# Reshaping a Minibinder Interface on Homoserine Dehydrogenase

A methionine at the end of a helix sits at the heart of this site on bacterial homoserine dehydrogenase, with leucines and tyrosines beside it. Facing it is a minibinder of 63 residues arranged in three helices. All structures and binding effects described here are computed rather than measured, and they may be mistaken.

Target sequence: MKQVTVLLIGLGRMGSRFFDKFVEIGEERVKIVGVCELNEQNPKVLEAKKRNIPLYPSYKEALTDLHESVDIILDTSNISEVKRDIRELLSRQNNQHSVLLPMVADYLLWYMLPNAEEIPQDHTDIGY

Starting binder sequence: SEEELIEAGKDLKREMREEGYFDGDEDDDEKAFDAALRLAAKMMAISDVSPERALEKFKRFLN

Folding the sequences together gives this model.
């Protein structure tokens, strides 16, 4: 059974739901190899620490440390500038393995969650 | 089932390609979408959410 490793950027509303689902699935199928969240008082940060999931203050530090051990970068910020910065960072690091999910793919995954709300198009701070 | 989700995902990917979502010579968006489908399949393996209903919501969001 092939495991997928995920770097989860943001533990806001969207990111916390993905975090909970990936933990429920189990590491044999999906492993959270790192989390990026600036708010250290976020309850999900405490859960990540309890589970020995590395916490990074930024996606730059996360990718510098994790490199190609990350299969999928799931950025929940819904901010185009963040995704552009990550693409540039991957190029500078010569990382040809890690896959950054585009915004439309983030929404595909969101609607796979039970009871997923429709995402307002004018709401840009649903994550990190 | 996972097989149903993966097959429905291939149809969706074809529709998105025809609408220009993957338009680019060196663009890895198709590979990213394939990766997303694999992750979605793992999410649905222990979920009681219907893959067909989930994809219907997503397709409505695209339009």
């Amino acid at each position: 059974m092939k495991q997928v490793t995920v770097l989860l950027i943001g533990l806001g509303r969207m990111g916390s739901r993905f975090f909970d689902k990936f933990v429920e699935i189990g590491e044999e199928r999906v492993k959270i190899v790192g989390v990026c969240e600036l708010n250290e008082q976020n309850p999900k940060v405490l859960e990540a620490k309890k589970r020995n999931i590395p916490l990074y203050p930024s996606y730059k530090e996360a990718l510098t440390d994790l490199h190609e051990s990350v299969d999928i970068i799931l950025d929940t910020s819904n901010i185009s500038e963040v995704k552009r910065d990550i693409r540039e960072l991957l190029s500078r690091q010569n990382n040809q393995h890690s896959v950054l999910l585009p915004m439309v793919a983030d929404y595909l995954l969101w609607y796979m969650l039970p009871n997923a709300e429709e995402i307002p198009q004018d709401h840009t701070d649903i994550g990190y | 089932s996972e097989e149903e989700l993966i097959e429905a995902g291939k149809d969706l990917k074809r529709e998105m390609r025809e609408e220009g979502y993957f338009d680019g010579d060196e663009d890895d968006d198709e590979k990213a979408f394939d990766a997303a489908l694999r992750l979605a399949a793992k999410m649905m393996a222990i979920s009681d959410v219907s893959p067909e209903r989930a994809l219907e919501k997503f397709k409505r969001f695209l339009n």

The methionine is target M112, and binder helices 2 and 3 converge on it. Helix 2 also crosses a hydrophobic surface that includes target F22, I25, I72, L101 and L109, while helix 3 lies against target V104, Y107, L108 and Y111. Each step makes one or two substitutions in the parent sequence, meaning the best design so far, and is judged against it.

## Step 1: F33Y/M43Y

The predicted consequence of F33Y/M43Y is preserved binding. Both positions lie on binder helix 2. Y33 rests on target L108, as the phenylalanine does. Y43 retains the methionine's contacts with target K21, F22, I25, L109, M112 and L113 but loses F18, while binder L5 gains a contact with target M112. The site appears to accommodate both tyrosines, though neither hydroxyl finds a hydrogen bond to the target. The parent sequence is unchanged.

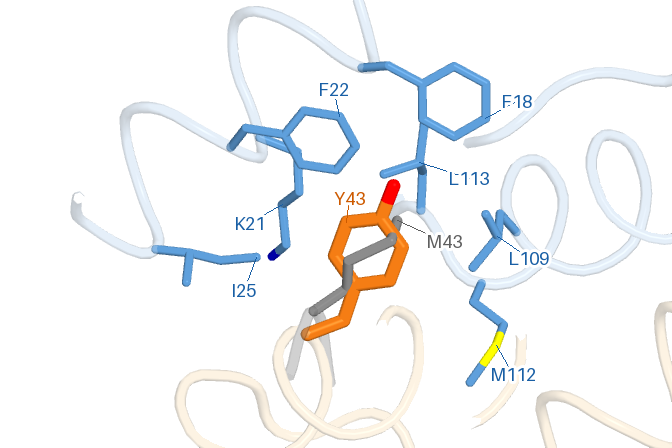
M43Y is shown among target F18, K21, F22, I25, L109, M112 and L113, with the old side chain gray, the new one orange and target residues blue. Each close-up shows one of several predicted models, with close polar atoms joined by dashes; the description keeps to bonds found in a majority of the models.

## Step 2: F61Y

Carrying F61Y, the binder is predicted to match the parent sequence in binding the target. Either ring at this helix 3 position lies against target Y107 and Y111, so the hydroxyl seems to add little. Elsewhere, binder A40 loses contact with target M112. The substitution is not kept.

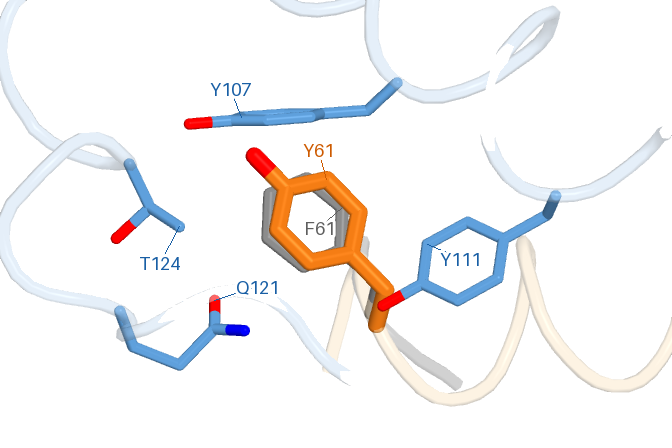
F61Y is shown with target Y107, Y111, Q121 and T124.

## Step 3: A40Y

The A40Y variant shows reduced binding in the prediction. In the parent sequence, the methyl group of A40 on helix 2 meets target M112, whereas the tyrosine cannot be placed reliably. A likely explanation is that the helix passes too close to the target to admit a ring. Alanine stays.

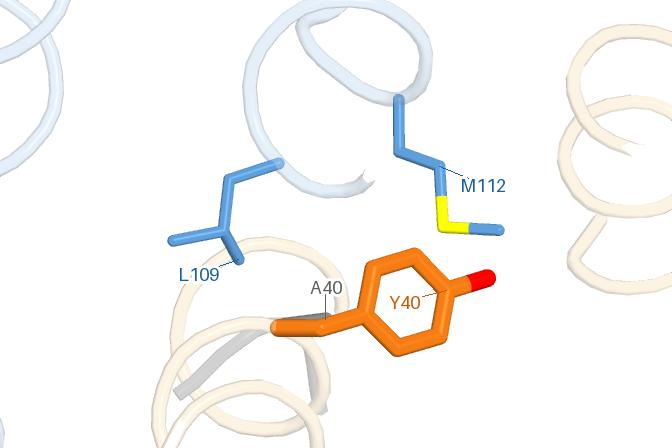
A40Y is shown beside target L109 and M112.

## Step 4: A54Q

The computed consequence of A54Q is greatly strengthened binding. Alanine at this helix 3 position simply touches target M112. Glutamine keeps that contact and adds hydrogen bonds to the backbone of target Y111 and L113. Elsewhere, binder F33 gains target A105, and binder K42 loses target R29.

Where a helix ends, as the target's does here, some backbone groups lack their usual helical partners. Glutamine's amide probably has the reach to satisfy them, which would account for the gain. A54Q enters the parent sequence.

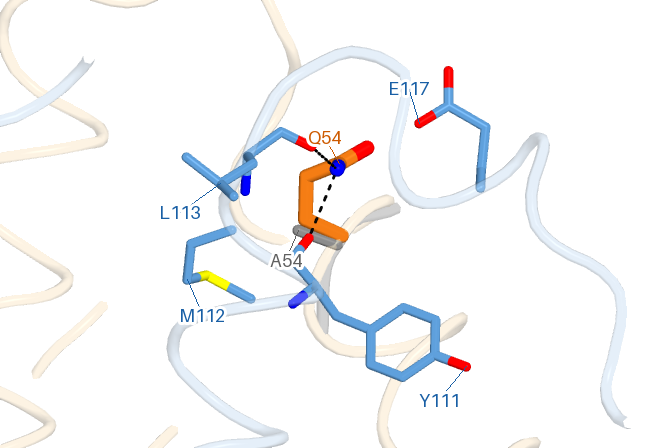
A54Q is shown with target Y111, M112, L113 and E117.

## Step 5: A36I

With A36I, the binder falls far below the parent sequence in predicted binding. A36 on helix 2 sits against target L101, and the isoleucine version yields no dependable bound arrangement. Isoleucine branches next to the backbone, so its bulk may hold the helix away from the target. The substitution is discarded.

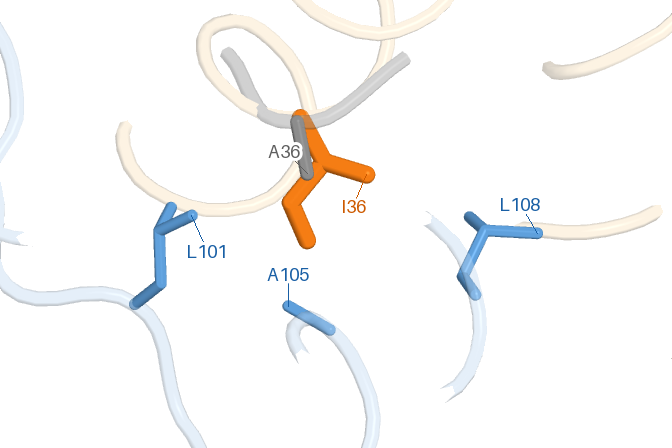
A36I is shown with target L101, A105 and L108.

## Step 6: F58R

The F58R variant shows sharply reduced binding in the model. F58 projects from helix 3 into a patch formed by target V104, Y107, L108 and Y111. How arginine would sit there is uncertain, but exchanging an aromatic ring for a flexible, charged side chain plausibly sacrifices packing and brings a charge into nonpolar surroundings. The parent sequence stands.

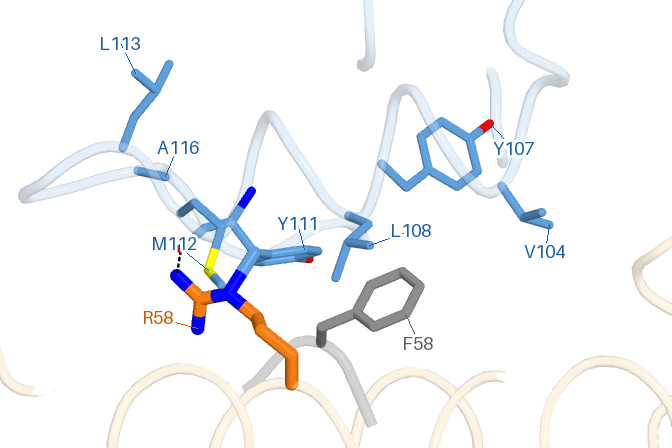
F58R is shown with target residues including V104, Y107, L108 and Y111.

## Step 7: F58Y

The expected consequence of F58Y is strengthened binding. The ring still lies against target Y107, L108 and Y111, and the residue now forms a hydrogen bond to the backbone of target V104. Binder F33 also gains a contact with that valine. Taken with the arginine result, this suggests that the position accepts a polar group when an uncharged ring still fills the patch. F58Y is carried forward.

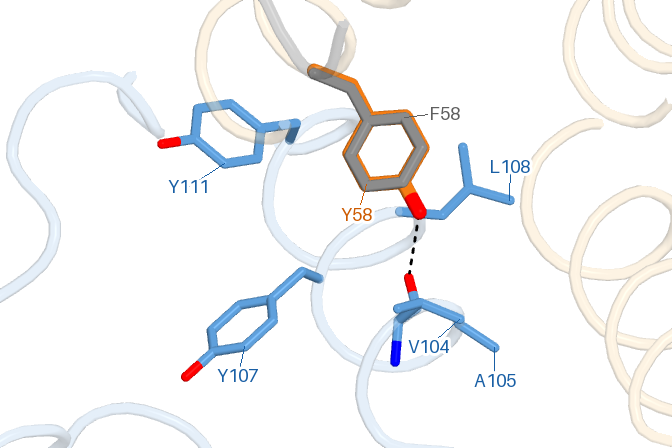
F58Y is shown with target V104, A105, Y107, L108 and Y111.

## Step 8: A36W

A binder bearing A36W is predicted to bind far less well than the parent sequence. By now A36 touches both target L101 and A105, and the model finds no convincing placement for tryptophan. Since an aliphatic and an aromatic replacement both fare poorly, lack of room is the simplest inference. A36 is retained.

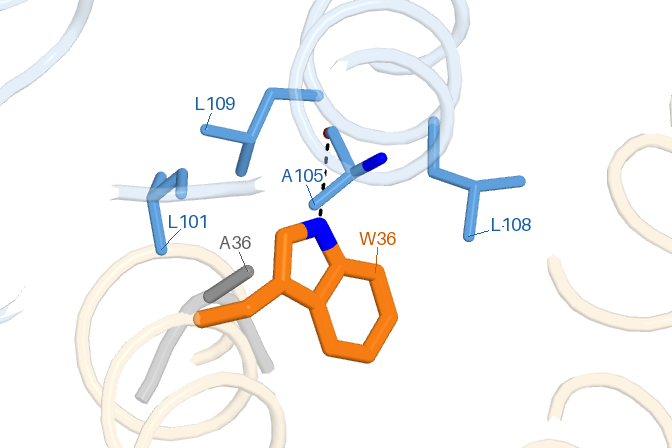
A36W is shown with target L101, A105, L108 and L109.

## Step 9: L39F

The L39F variant shows reduced computed binding. L39 on helix 2 nestles among target F22, V30, I72 and L109. Phenylalanine reaches target V4 and V6 but gives up I72. Its neighbors are affected too: binder K42 loses target V30, and binder M43 loses target F22. The larger ring may win its new contacts at the expense of the surrounding fit. Leucine stays.

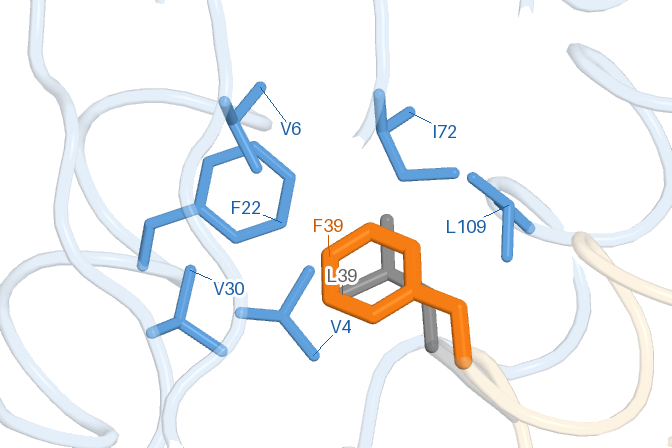
L39F is shown among target V4, V6, F22, V30, I72 and L109.

## Step 10: A32G

The modelled consequence of A32G is strengthened binding. A32 on helix 2 rests on target P102, whereas glycine only grazes target V99, L100, L101, P102 and A105. The gains appear nearby, where binder K31 meets target V99 and binder A36 meets target L109.

Glycine usually costs a helix some stability, but removing the methyl group here may let the helix settle closer to the target loop. A32G joins the parent sequence.

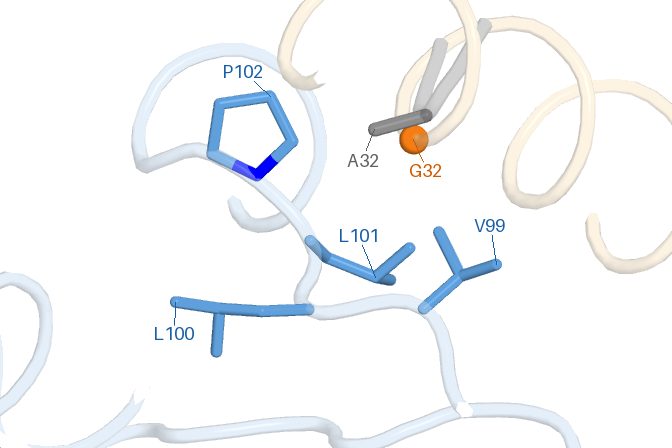
A32G is shown beside target V99, L100, L101 and P102.

## Step 11: A35K/K57L

Carrying A35K/K57L, the binder greatly underperforms the parent sequence in predicted binding. In the parent, A35 on helix 2 touches target I72, and K57 on helix 3 lies by target Y111. Neither replacement can be positioned with confidence. A long, charged lysine facing I72 is a plausible cause, but its effect cannot be separated from that of K57L. Neither is kept.

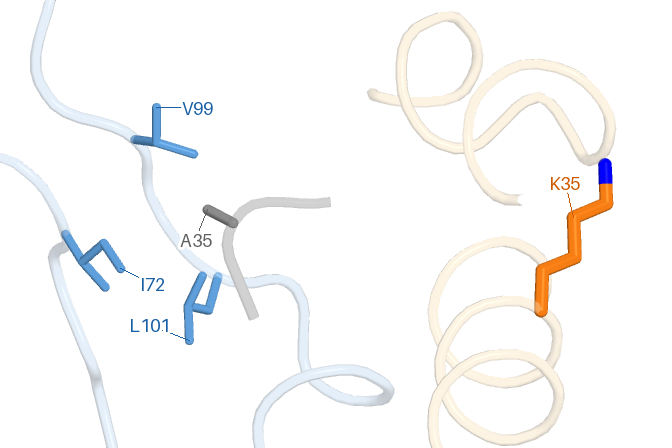
A35K is shown with target I72, V99 and L101, with the variant overlaid on the earlier design's pose.

## Step 12: K42M/I46V

The K42M/I46V variant shows improved binding in the prediction. Both positions lie toward the end of helix 2. K42 contacts target V4 and V30, while methionine contacts V4, I25 and R29. V46 keeps the isoleucine's partners, target E24 and I25, and binder S47 gains a hydrogen bond to target K21.

An uncharged side chain may suit the surface around target V4 and I25, and the smaller valine may ease the approach of the following binder loop. Neither substitution is tested alone, and the two are carried forward together.

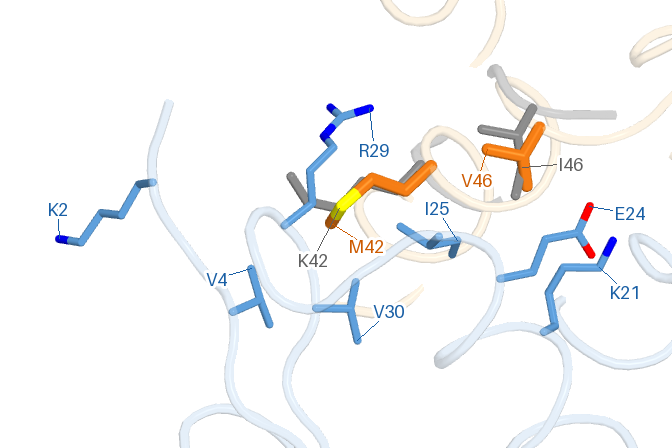
K42M/I46V is shown with target K2, V4, K21, E24, I25, R29 and V30.

## Step 13: L62V

The predicted consequence of L62V is weakened binding. Neither residue at this helix 3 position makes lasting contact with the target, so the contacts do not explain the result. Valine's lower helix propensity might affect the binder's own fold. Leucine is retained.

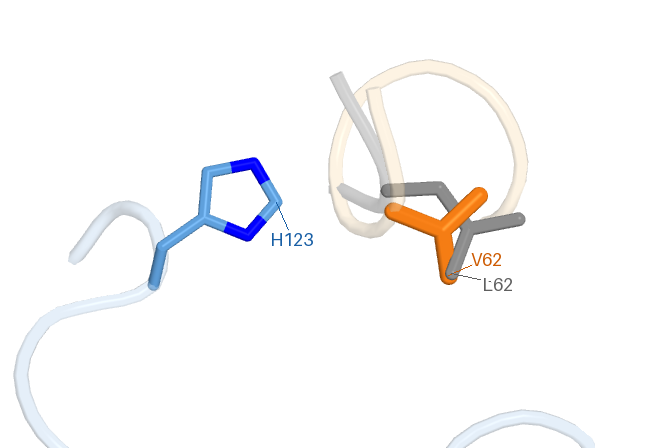
L62V is shown with target H123.

## Step 14: L37Y

With L37Y, the binder is expected to trail far behind the parent sequence in binding. L37 on helix 2 leans on target L108, a simple pairing of aliphatic side chains. The tyrosine has no well-defined placement, perhaps because its long, rigid side chain and polar tip do not fit the same space. The substitution is dropped.

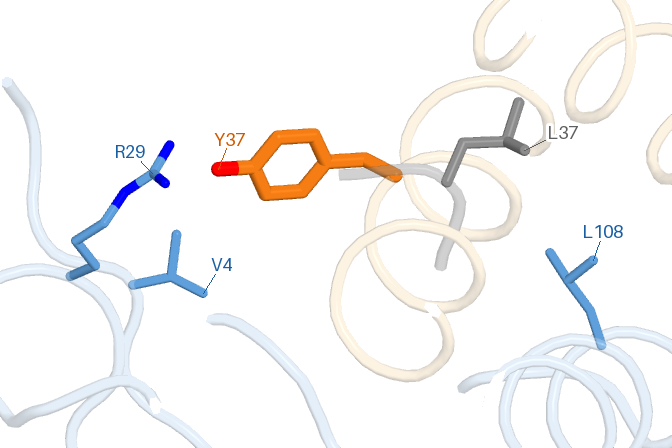
L37Y is shown with target V4, R29 and L108, with the variant overlaid on the earlier design's pose.

## Step 15: D28K/D48G

The D28K/D48G variant shows reduced binding in the model. Neither D28 on helix 2 nor D48 in the following loop has a persistent target partner. K28 just brushes target R87, and G48 remains out of contact. Meanwhile, binder M43 trades target I25 for F18 and F22, and binder S47 gains target P114. Repulsion between lysine and arginine could contribute, as could a more flexible loop, but the paired change leaves the cause open. Both aspartates stay.

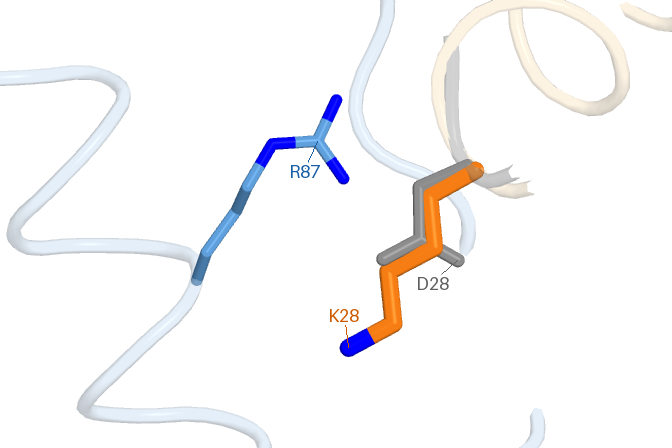
D28K is shown with target R87.

## Step 16: D29L/K57F

The computed consequence of D29L/K57F is greatly weakened binding. D29 on helix 2 forms a salt bridge with target R87 and touches P102, while binder K57 now only skims target Y111. The variant's bound geometry is uncertain. Leucine cannot form the salt bridge, which offers one explanation. However, this pair shares the removal of K57 with step 11, so that lysine may matter more than its light contact suggests. Neither substitution is kept.

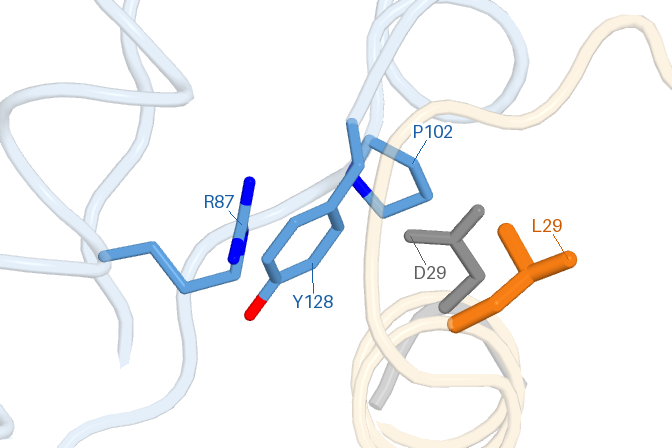
D29L is shown with target R87, P102 and Y128.

## The resulting design

The best design carries A32G/K42M/I46V/A54Q/F58Y. It is predicted to bind far better than the starting binder, and its interface is modelled with confidence.

Final binder sequence: SEEELIEAGKDLKREMREEGYFDGDEDDDEKGFDAALRLAAMMMAVSDVSPERQLEKYKRFLN

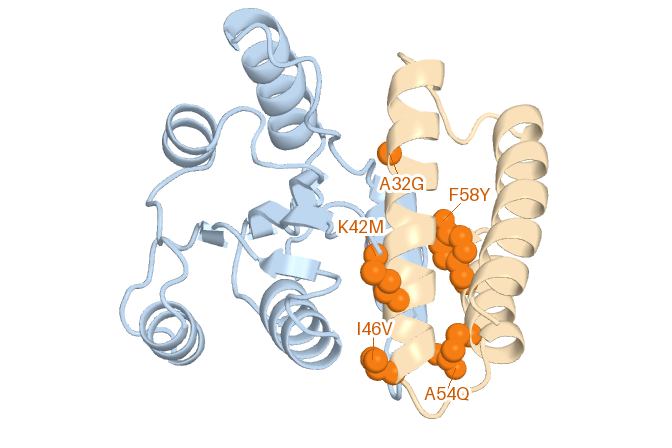
The whole final complex is shown with the target pale blue, the binder pale orange and the side chains that differ from the start as orange spheres.

## What this target wants from a binder

The predictions favor close hydrophobic packing supplemented by hydrogen bonds to the target backbone. On binder helix 3, glutamine at 54 gives the largest predicted gain, reaching the backbone on either side of target M112. Position 58 favors an aromatic ring, preferably tyrosine, over arginine, while position 61 accepts phenylalanine or tyrosine.

Along binder helix 2, the predictions favor small residues facing the target: glycine at 32 and alanine at 36 and 40. Leucine suits 37 and 39 better than the aromatic replacements tried. Position 43 covers a broad, largely nonpolar patch and appears to accept methionine or tyrosine, and methionine at 42 with valine at 46 is favored as a pair.

The clearest things to avoid are added bulk at binder positions 36 and 40, tyrosine at 37, phenylalanine at 39 and arginine at 58. Leucine is also preferred to valine at 62, although it has no steady target partner. With less certainty, because the evidence comes from paired substitutions, the predictions favor keeping binder D28, A35, D48 and K57, along with the salt bridge from binder D29 to target R87.